# Fitting a two-helix minibinder to a putative serine hydroxymethyltransferase

How can a small protein hold a surface that is both greasy and charged? The target, a putative serine hydroxymethyltransferase from Cyanobium sp. NIES-981, presents leucine, valine and tyrosine alongside acidic side chains and several arginines. A partner has to cover the nonpolar atoms without leaving the charges stranded.

The target sequence: MVFLEVLSDDTVAFYRRMARHIRIREDAPICRQKEIYGWYDFPKSELSISTERIISRPQPHHAIEETFWHELVHAAQDCKHNNGEGQPLGIAKSAMPLGPVQMESLRNSLRSSGRSGQPMEHEALWMETKPGKVRWVVEKYCL

The starting binder, 68 residues long: MPERPMEGWTQEAFFARLDELLGEYIRLRAQIKRADGEDREALTARKREVVEEYLEVWAQYDRVYEPQ

A model of the two together, with the target as the first chain:
């Protein structure tokens, strides 16, 4: 199953618009090596969803959508300062309250993925459940 | 011999082909919603073929630009 089949028509159209500016794929080799659900490779400007890994989760369609929006926040951070490392969107931390589940996800993500830059991961976790906000920042910085 | 050998393709050629397949995927997705019966089944089968080719183009890209 490709993760495109999970997405709504509007989101698939958005995917194609974005695919002209960044690489969007699934099950990239790095995702298998790191055993992760999604990855944004800043040097390559490449978004990958770990469809093979996510399919084994409870509610895999929900997890695929959230992972997609999460990694698109990193795409906006990449587009904002395209230097192979990206840049935080600049939203104040106090404006992005995380709940207990999101805080645990932040701690787990920083431990297991090897990702640095706590501000950028904080933004991604806060925005992943807000597709309208993610679309807006991606349109602002990438499109 | 592969049906569509991609040896010597530039990165630009790979990504142009991927965009073409995404466009066809989107068109098929819309057509399926308007179709029924045998027409819907045929369009669904065609969409699966497009998806399989999309994944194969990525696999070929990896062989050329991301050797194992």
């Amino acid at each position: 199953m490709v993760f495109l089949e999970v997405l709504s028509d509007d989101t698939v159209a958005f995917y194609r618009r974005m695919a002209r500016h960044i690489r969007i794929r699934e099950d990239a080799p790095i995702c298998r090596q790191k055993e992760i659900y999604g990855w944004y490779d800043f040097p390559k400007s490449e978004l990958s969803i770990s469809t093979e890994r996510i399919i084994s989760r409870p509610q895999p369609h929900h997890a695929i959508e959230e992972t997609f929006w999460h990694e698109l926040v990193h795409a906006a951070q990449d587009c904002k300062h395209n230097n192979g490392e990206g840049q935080p969107l600049g939203i104040a931390k106090s404006a992005m309250p995380l709940g207990p589940v999101q805080m645990e996800s932040l701690r787990n993500s920083l431990r297991s993925s090897g990702r640095s830059g706590q501000p950028m991961e904080h933004e991604a976790l806060w925005m992943e459940t807000k597709p309208g906000k993610v679309r807006w920042v991606v349109e602002k910085y990438c499109l | 011999m592969p049906e569509r050998p991609m040896e010597g393709w530039t990165q630009e050629a790979f990504f142009a082909r991927l965009d073409e397949l995404l466009g066809e995927y989107i068109r098929l997705r819309a057509q399926i919603k308007r179709a029924d019966g045998e027409d819907r089944e045929a369009l669904t089968a065609r969409k699966r073929e497009v998806v399989e080719e999309y994944l194969e183009v990525w696999a070929q890209y990896d062989r050329v630009y991301e050797p194992q």

Every structure and outcome here is computed, so rankings reflect predicted binding, never a measurement. Each mutant is compared with its parent, the best design so far.

## Trp58Gln

The binder's Trp58 lies against the target's Arg25. Can a smaller, polar glutamine take its place?

The mutant ranks better and becomes the parent. Gln58 hydrogen-bonds to the backbone of target Ile24, which may suit this strand better than a bulky ring, though neighboring contacts also rearrange.

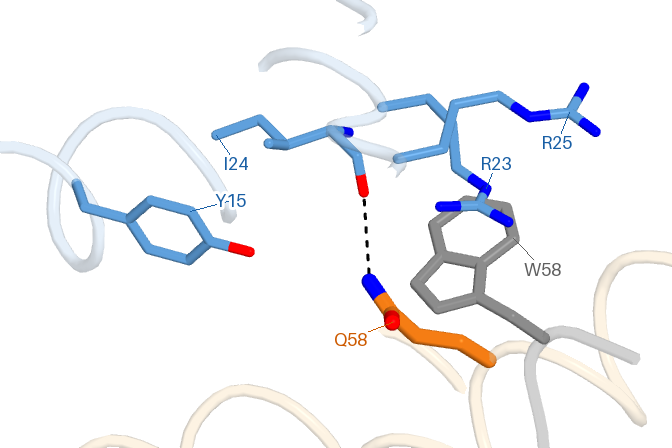
Trp58Gln near target Arg23, Ile24 and Arg25, with the old side chain gray, the new one orange and target residues blue. Here and below, any dashes link polar atoms that lie close in one sampled model; the text goes by what most predictions agree on, which may be fewer bonds.

## Glu66Asp

Glu66, in the binder's tail, forms salt bridges with target Arg25 and Lys44, close to the like-charged Glu46. Does shortening it matter?

The ranking is about level, and the parent stays. Aspartate keeps the same partners, so either length seems to serve.

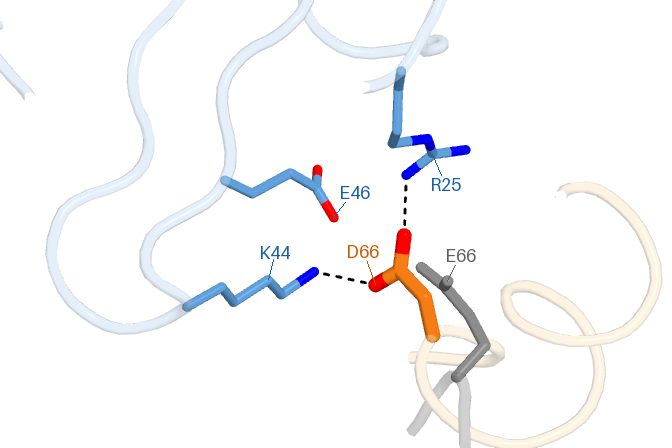
Glu66Asp with target Arg25, Lys44 and Glu46.

## Phe15Leu, Gly23Ala, Ile26Leu and Gln58Trp

Binder Phe15 and Gly23 graze target Ala19 and Arg16 respectively, Ile26 covers Val12 and Arg16, and Gln58 bonds to Ile24. What happens when all four change?

This mutant ranks far worse. The binder shifts, Leu26 misses target Val12, and binder Asp19 loses its salt bridge to Arg16. No single mutation can be blamed.

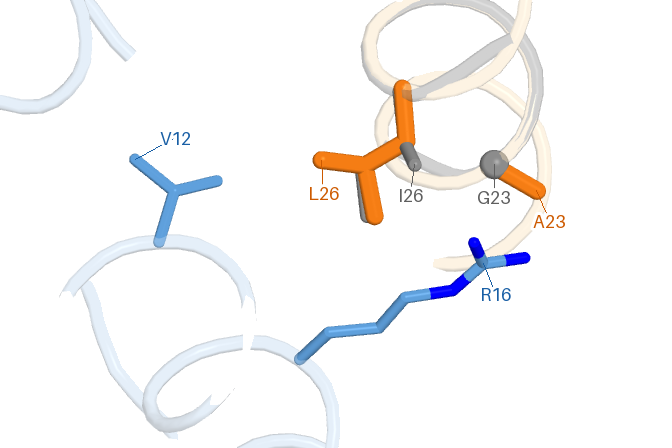
Ile26Leu and Gly23Ala near target Val12 and Arg16, with the old binder laid onto the new pose.

## Asp19Ser

Binder Asp19 pairs with target Arg16 and rests against Arg20. Would a neutral serine do?

It ranks far worse. Serine touches both arginines but cannot form a salt bridge, suggesting that the negative charge is what counts.

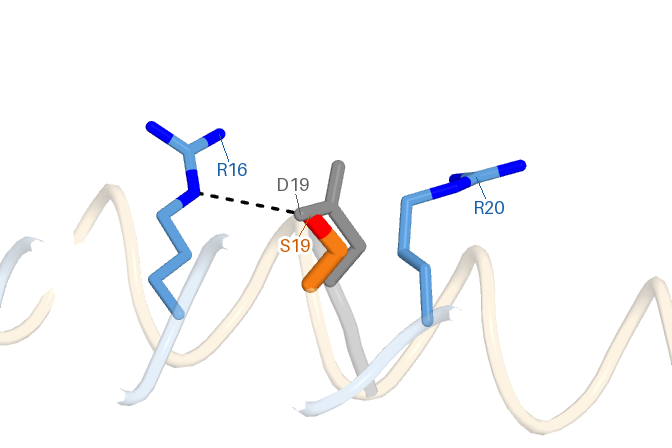
Asp19Ser with target Arg16 and Arg20.

## Arg46Glu, Tyr54Phe, Tyr65Ala and Glu66Asp

Binder Arg46 and Tyr65 have no lasting target contacts. Tyr54 touches target Leu4 and hydrogen-bonds to Tyr15, while Glu66 pairs with Arg25 and Lys44. How does this combination fare?

It ranks better, and all four mutations carry forward. Phe54 packs against target Leu4 and Tyr15, Asp66 adds a salt bridge to Arg23, and binder Phe15 settles onto Arg20, His21 and Ile22. These gains may explain the result, but the credit cannot be divided, and Glu66Asp alone made little difference.

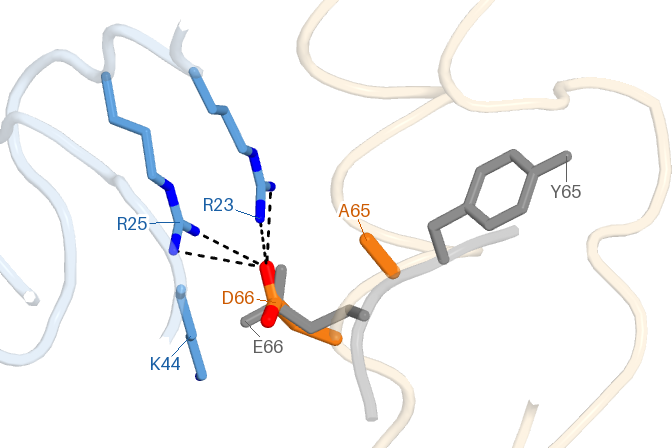
Glu66Asp and Tyr65Ala with target Arg23, Arg25 and Lys44.

## Phe15Lys

The binder's Phe15 now sits on target Arg20, His21 and Ile22. Can lysine fill that role?

The mutant ranks worse. Lys15 finds no stable contact, plausibly because it lacks a flat face and brings positive charge toward arginines.

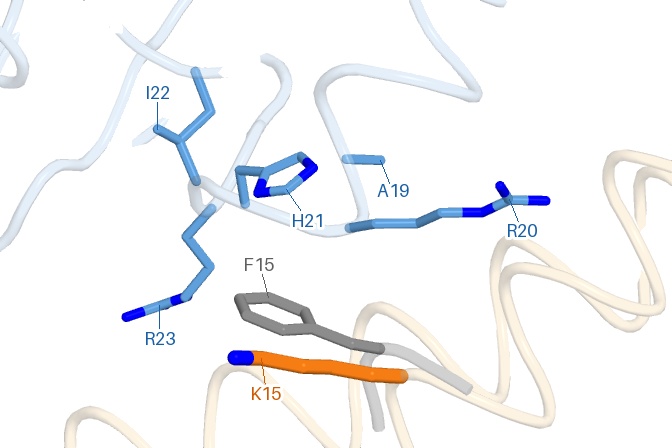
Phe15Lys beside target residues Ala19 through Arg23.

## Phe15Leu

What if leucine, still hydrophobic, replaces the ring on those same three target residues?

This too ranks worse. Leu15 only brushes target Ala19, so hydrophobicity alone seems insufficient.

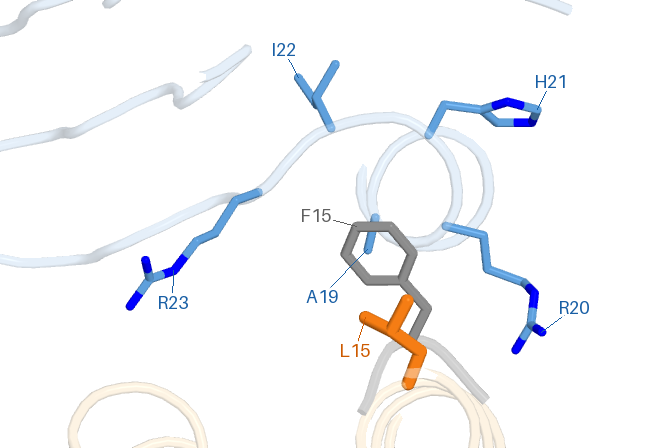
Phe15Leu beside target residues Ala19 through Arg23.

## Phe15Ser, Asp19Leu, Arg29Leu and Leu55Ala

Alongside Phe15, binder Asp19 pairs with target Arg16 and Arg20, Arg29 holds Asp9 and the Leu7 backbone, and Leu55 touches Val2. What follows from replacing all four?

The design ranks far worse, with no reliable placement on the target. Removing charge pairs and packing together is a likely cause.

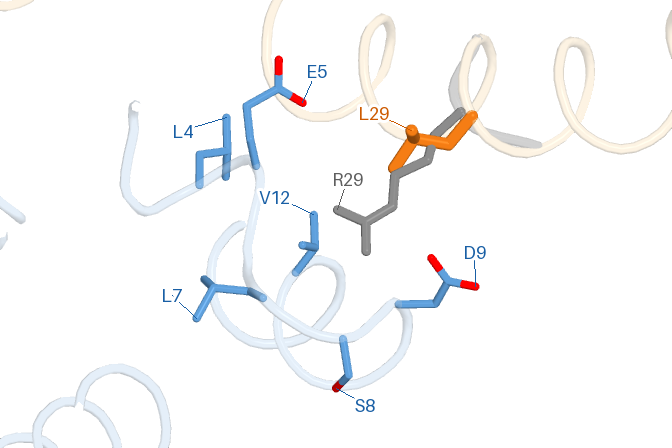
Arg29Leu near target Leu7 and Asp9, with the mutant laid onto the parent's pose.

## Phe15Tyr, Asp19His, Leu55Asp and Ala65Val

Binder Phe15 and Asp19 meet the target around Arg20, Leu55 covers Val2, and Ala65 skims Arg23. How do these substitutions compare?

They rank far worse, and the binder's position is uncertain. Losing the acid at 19 and putting one beside target Val2 could both contribute.

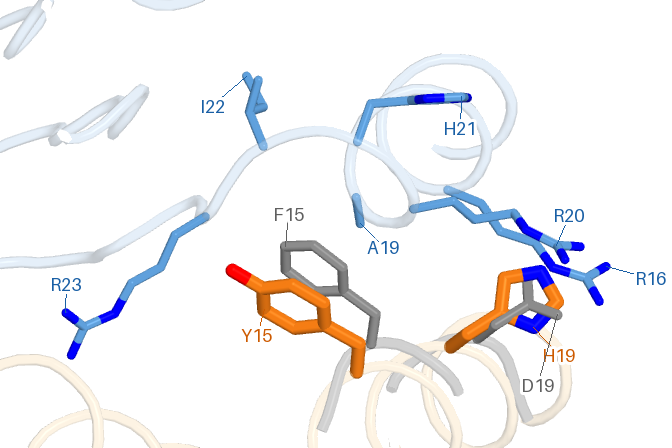
Phe15Tyr and Asp19His near target Arg16, Arg20 and His21, overlaid on the parent's pose.

## Tyr25Asp

Binder Tyr25 spans target Leu4, Glu5 and Val12 and hydrogen-bonds to Glu5. What would aspartate do here?

The mutant ranks worse. Asp25 hardly reaches Leu4 and Val12, and binder Phe15 loses its contacts too. A short acid probably leaves this patch uncovered.

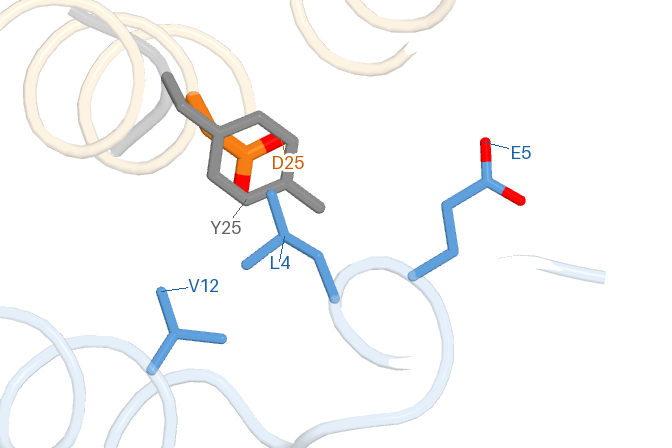
Tyr25Asp with target Leu4, Glu5 and Val12.

## Phe15Met

Could flexible methionine match the hold of binder Phe15 on target Arg20, His21 and Ile22?

It ranks worse, retaining only Arg20. With lysine and leucine, this suggests that the ring's broad shape matters.

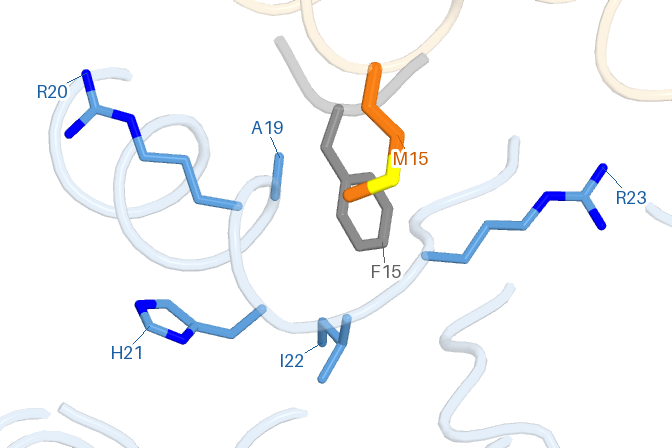
Phe15Met beside target residues Ala19 through Arg23.

## Phe15Trp, Lys47Glu, Leu55Trp and Ala65Phe

Binder Lys47 pairs with target Glu5, while Phe15, Leu55 and Ala65 lie by Arg20, Val2 and Arg23 respectively. What do three larger side chains and a charge reversal bring?

The result ranks far worse. Trp15 moves to target Ala19, Arg20 and Arg23, Trp55 moves to Met1, and Glu47 and Phe65 make no lasting contact. Salt bridges to Glu5 and Arg20 disappear, which may contribute.

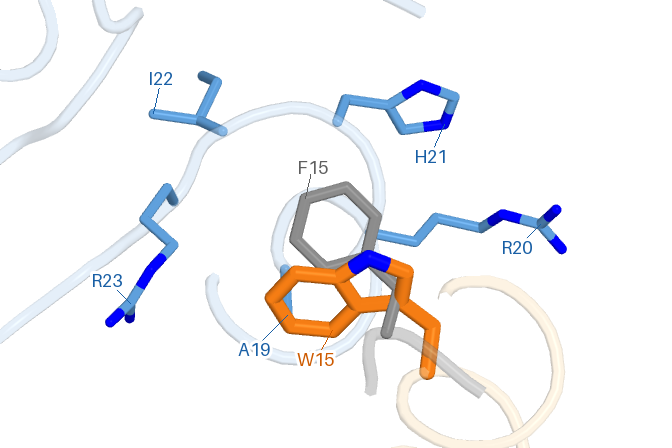
Phe15Trp beside target residues Ala19 through Arg23.

## Pro5Asp

Binder Pro5 lies in a loop with no regular target contact. Does an acid there change anything?

The two designs rank about the same, so proline stays. Asp5 also makes no steady contact, which probably explains the tie.

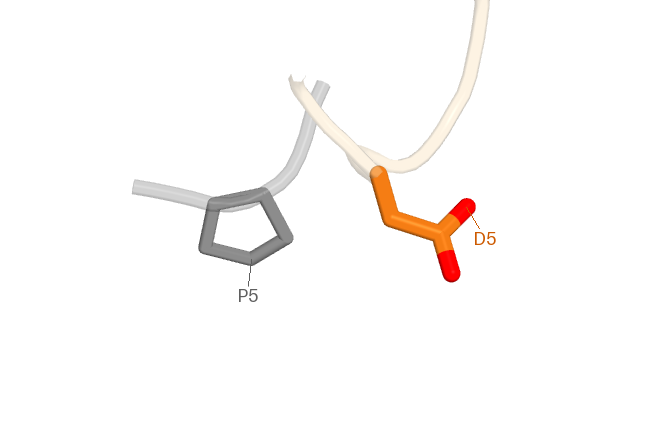
Pro5Asp, with the old binder laid onto the new pose and no target residue near enough to draw.

## Phe15His, Asp19Asn, Leu22Glu and Gly23Leu

Binder Leu22 nestles against target Leu4, Tyr15 and Arg16. Nearby, Gly23 grazes Arg16, Asp19 pairs with Arg16 and Arg20, and Phe15 covers Arg20 through Ile22. Can this stretch be rewritten?

The mutant ranks far worse and has no dependable binding position. Charge in a greasy spot and loss of the acid at 19 are both suspects.

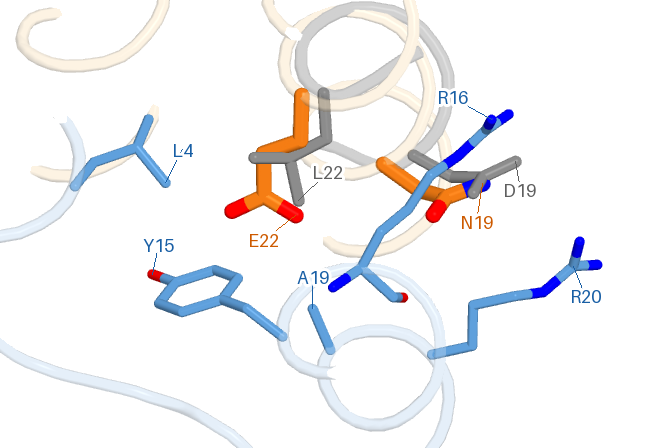
Leu22Glu and Asp19Asn near target Tyr15, Arg16 and Arg20, overlaid on the parent's pose.

## Leu22Gln

What if only binder Leu22 changes, offering a similarly sized amide to target Leu4, Tyr15 and Arg16?

That alone ranks far worse, leaving no trustworthy pose. The position appears to need nonpolar packing.

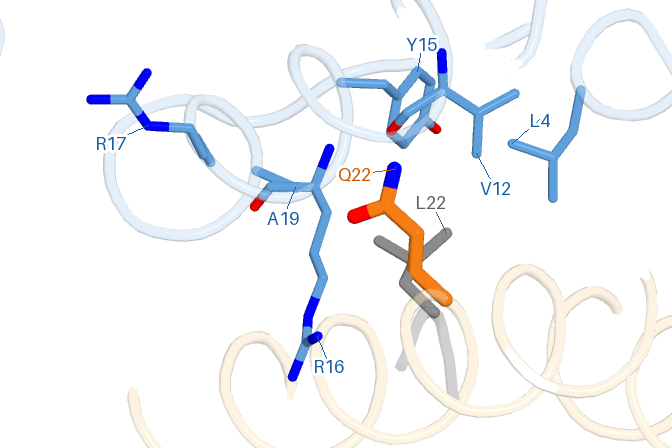
Leu22Gln near target Leu4, Tyr15 and Arg16, overlaid on the parent's pose.

## Phe15Tyr, Arg29Lys, Val51Ile and Asp62Gly

Binder Arg29 holds target Asp9 and Leu7, Val51 touches Val2, Asp62 bridges Arg23 and Arg25, and Phe15 covers Arg20 through Ile22. How do three conservative swaps and a glycine fare?

Together they rank far worse. Tyr15 bonds to the target's Arg23 backbone and Ile51 moves to Glu5, but Lys29 keeps only its Asp9 salt bridge and Gly62 forms none. The losses may add up.

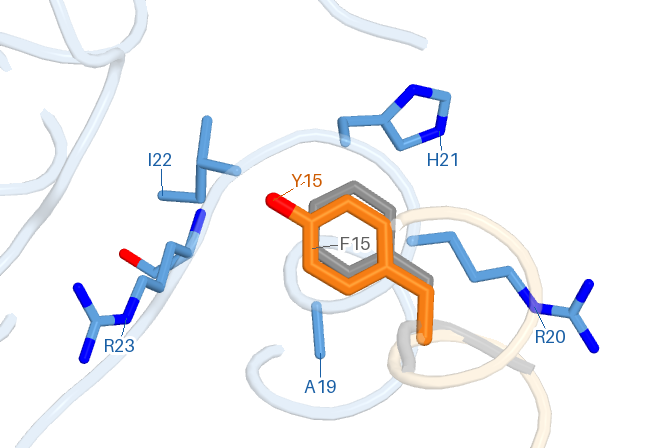
Phe15Tyr beside target residues Ala19 through Arg23.

## Tyr25Ile

Can nonpolar isoleucine stand in for binder Tyr25 against target Leu4, Glu5 and Val12?

It ranks far worse. Ile25 just skims Leu4, and binder Phe15 again loses its contacts. Tyrosine's reach and hydroxyl both seem useful, though the contacts do not explain why isoleucine costs more than aspartate.

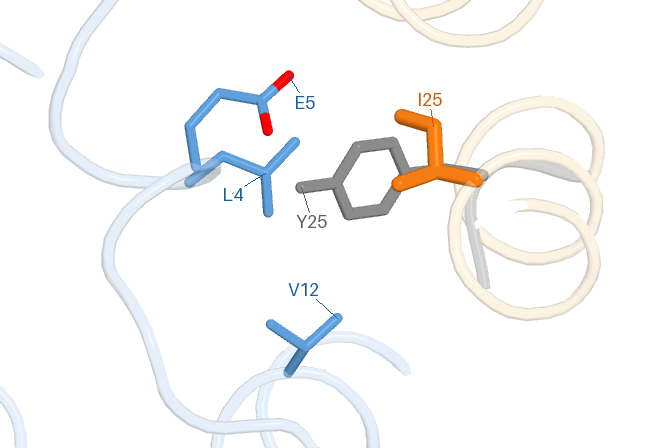
Tyr25Ile with target Leu4, Glu5 and Val12.

## Ile26Phe

Binder Ile26 rests on target Val12 and Arg16. What does a larger hydrophobic side chain do there?

The mutant ranks far worse, with no convincing pose. The ring may be too bulky to fit between the helices.

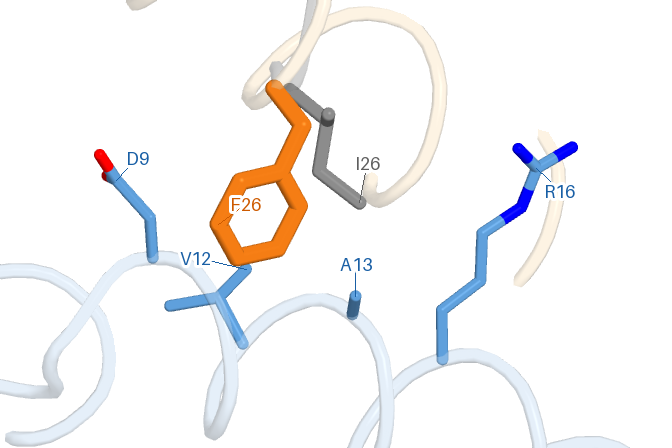
Ile26Phe near target Val12 and Arg16, overlaid on the parent's pose.

## What this target asks of a binder

The best design carries Trp58Gln, Arg46Glu, Tyr54Phe, Tyr65Ala and Glu66Asp. It ranks far better than the start, with a confidently predicted interface.

Its sequence: MPERPMEGWTQEAFFARLDELLGEYIRLRAQIKRADGEDREALTAEKREVVEEFLEVQAQYDRVADPQ

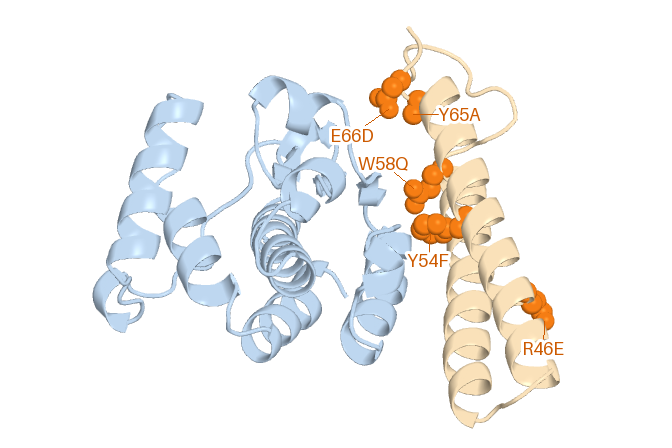
The final complex, with the target pale blue, the binder pale orange and side chains changed from the start as orange spheres.

The predictions favor a closely fitted nonpolar center on the binder's first helix: Leu22 against target Leu4 and Tyr15, Ile26 against Val12, and Tyr25 reaching Leu4, Glu5 and Val12. They also favor phenylalanine at 15 and an acid at 19, facing target Arg16 and Arg20. Single mutations support each of these choices.

Elsewhere the evidence is less direct. Binder Val51, Phe54 and Leu55 extend the packing, Arg29 and Lys33 answer target Asp9, and Lys47 answers Glu5. Acids at 62 and 66 meet target Arg23 and Arg25, with 66 also reaching Lys44. Glutamine is preferred to tryptophan at 58, although its backbone bond is not among the final contacts.

The predictions argue against a polar side chain at 22, a bulky ring at 26, a short side chain at 25, a nonaromatic one at 15, and loss of the charge at 19.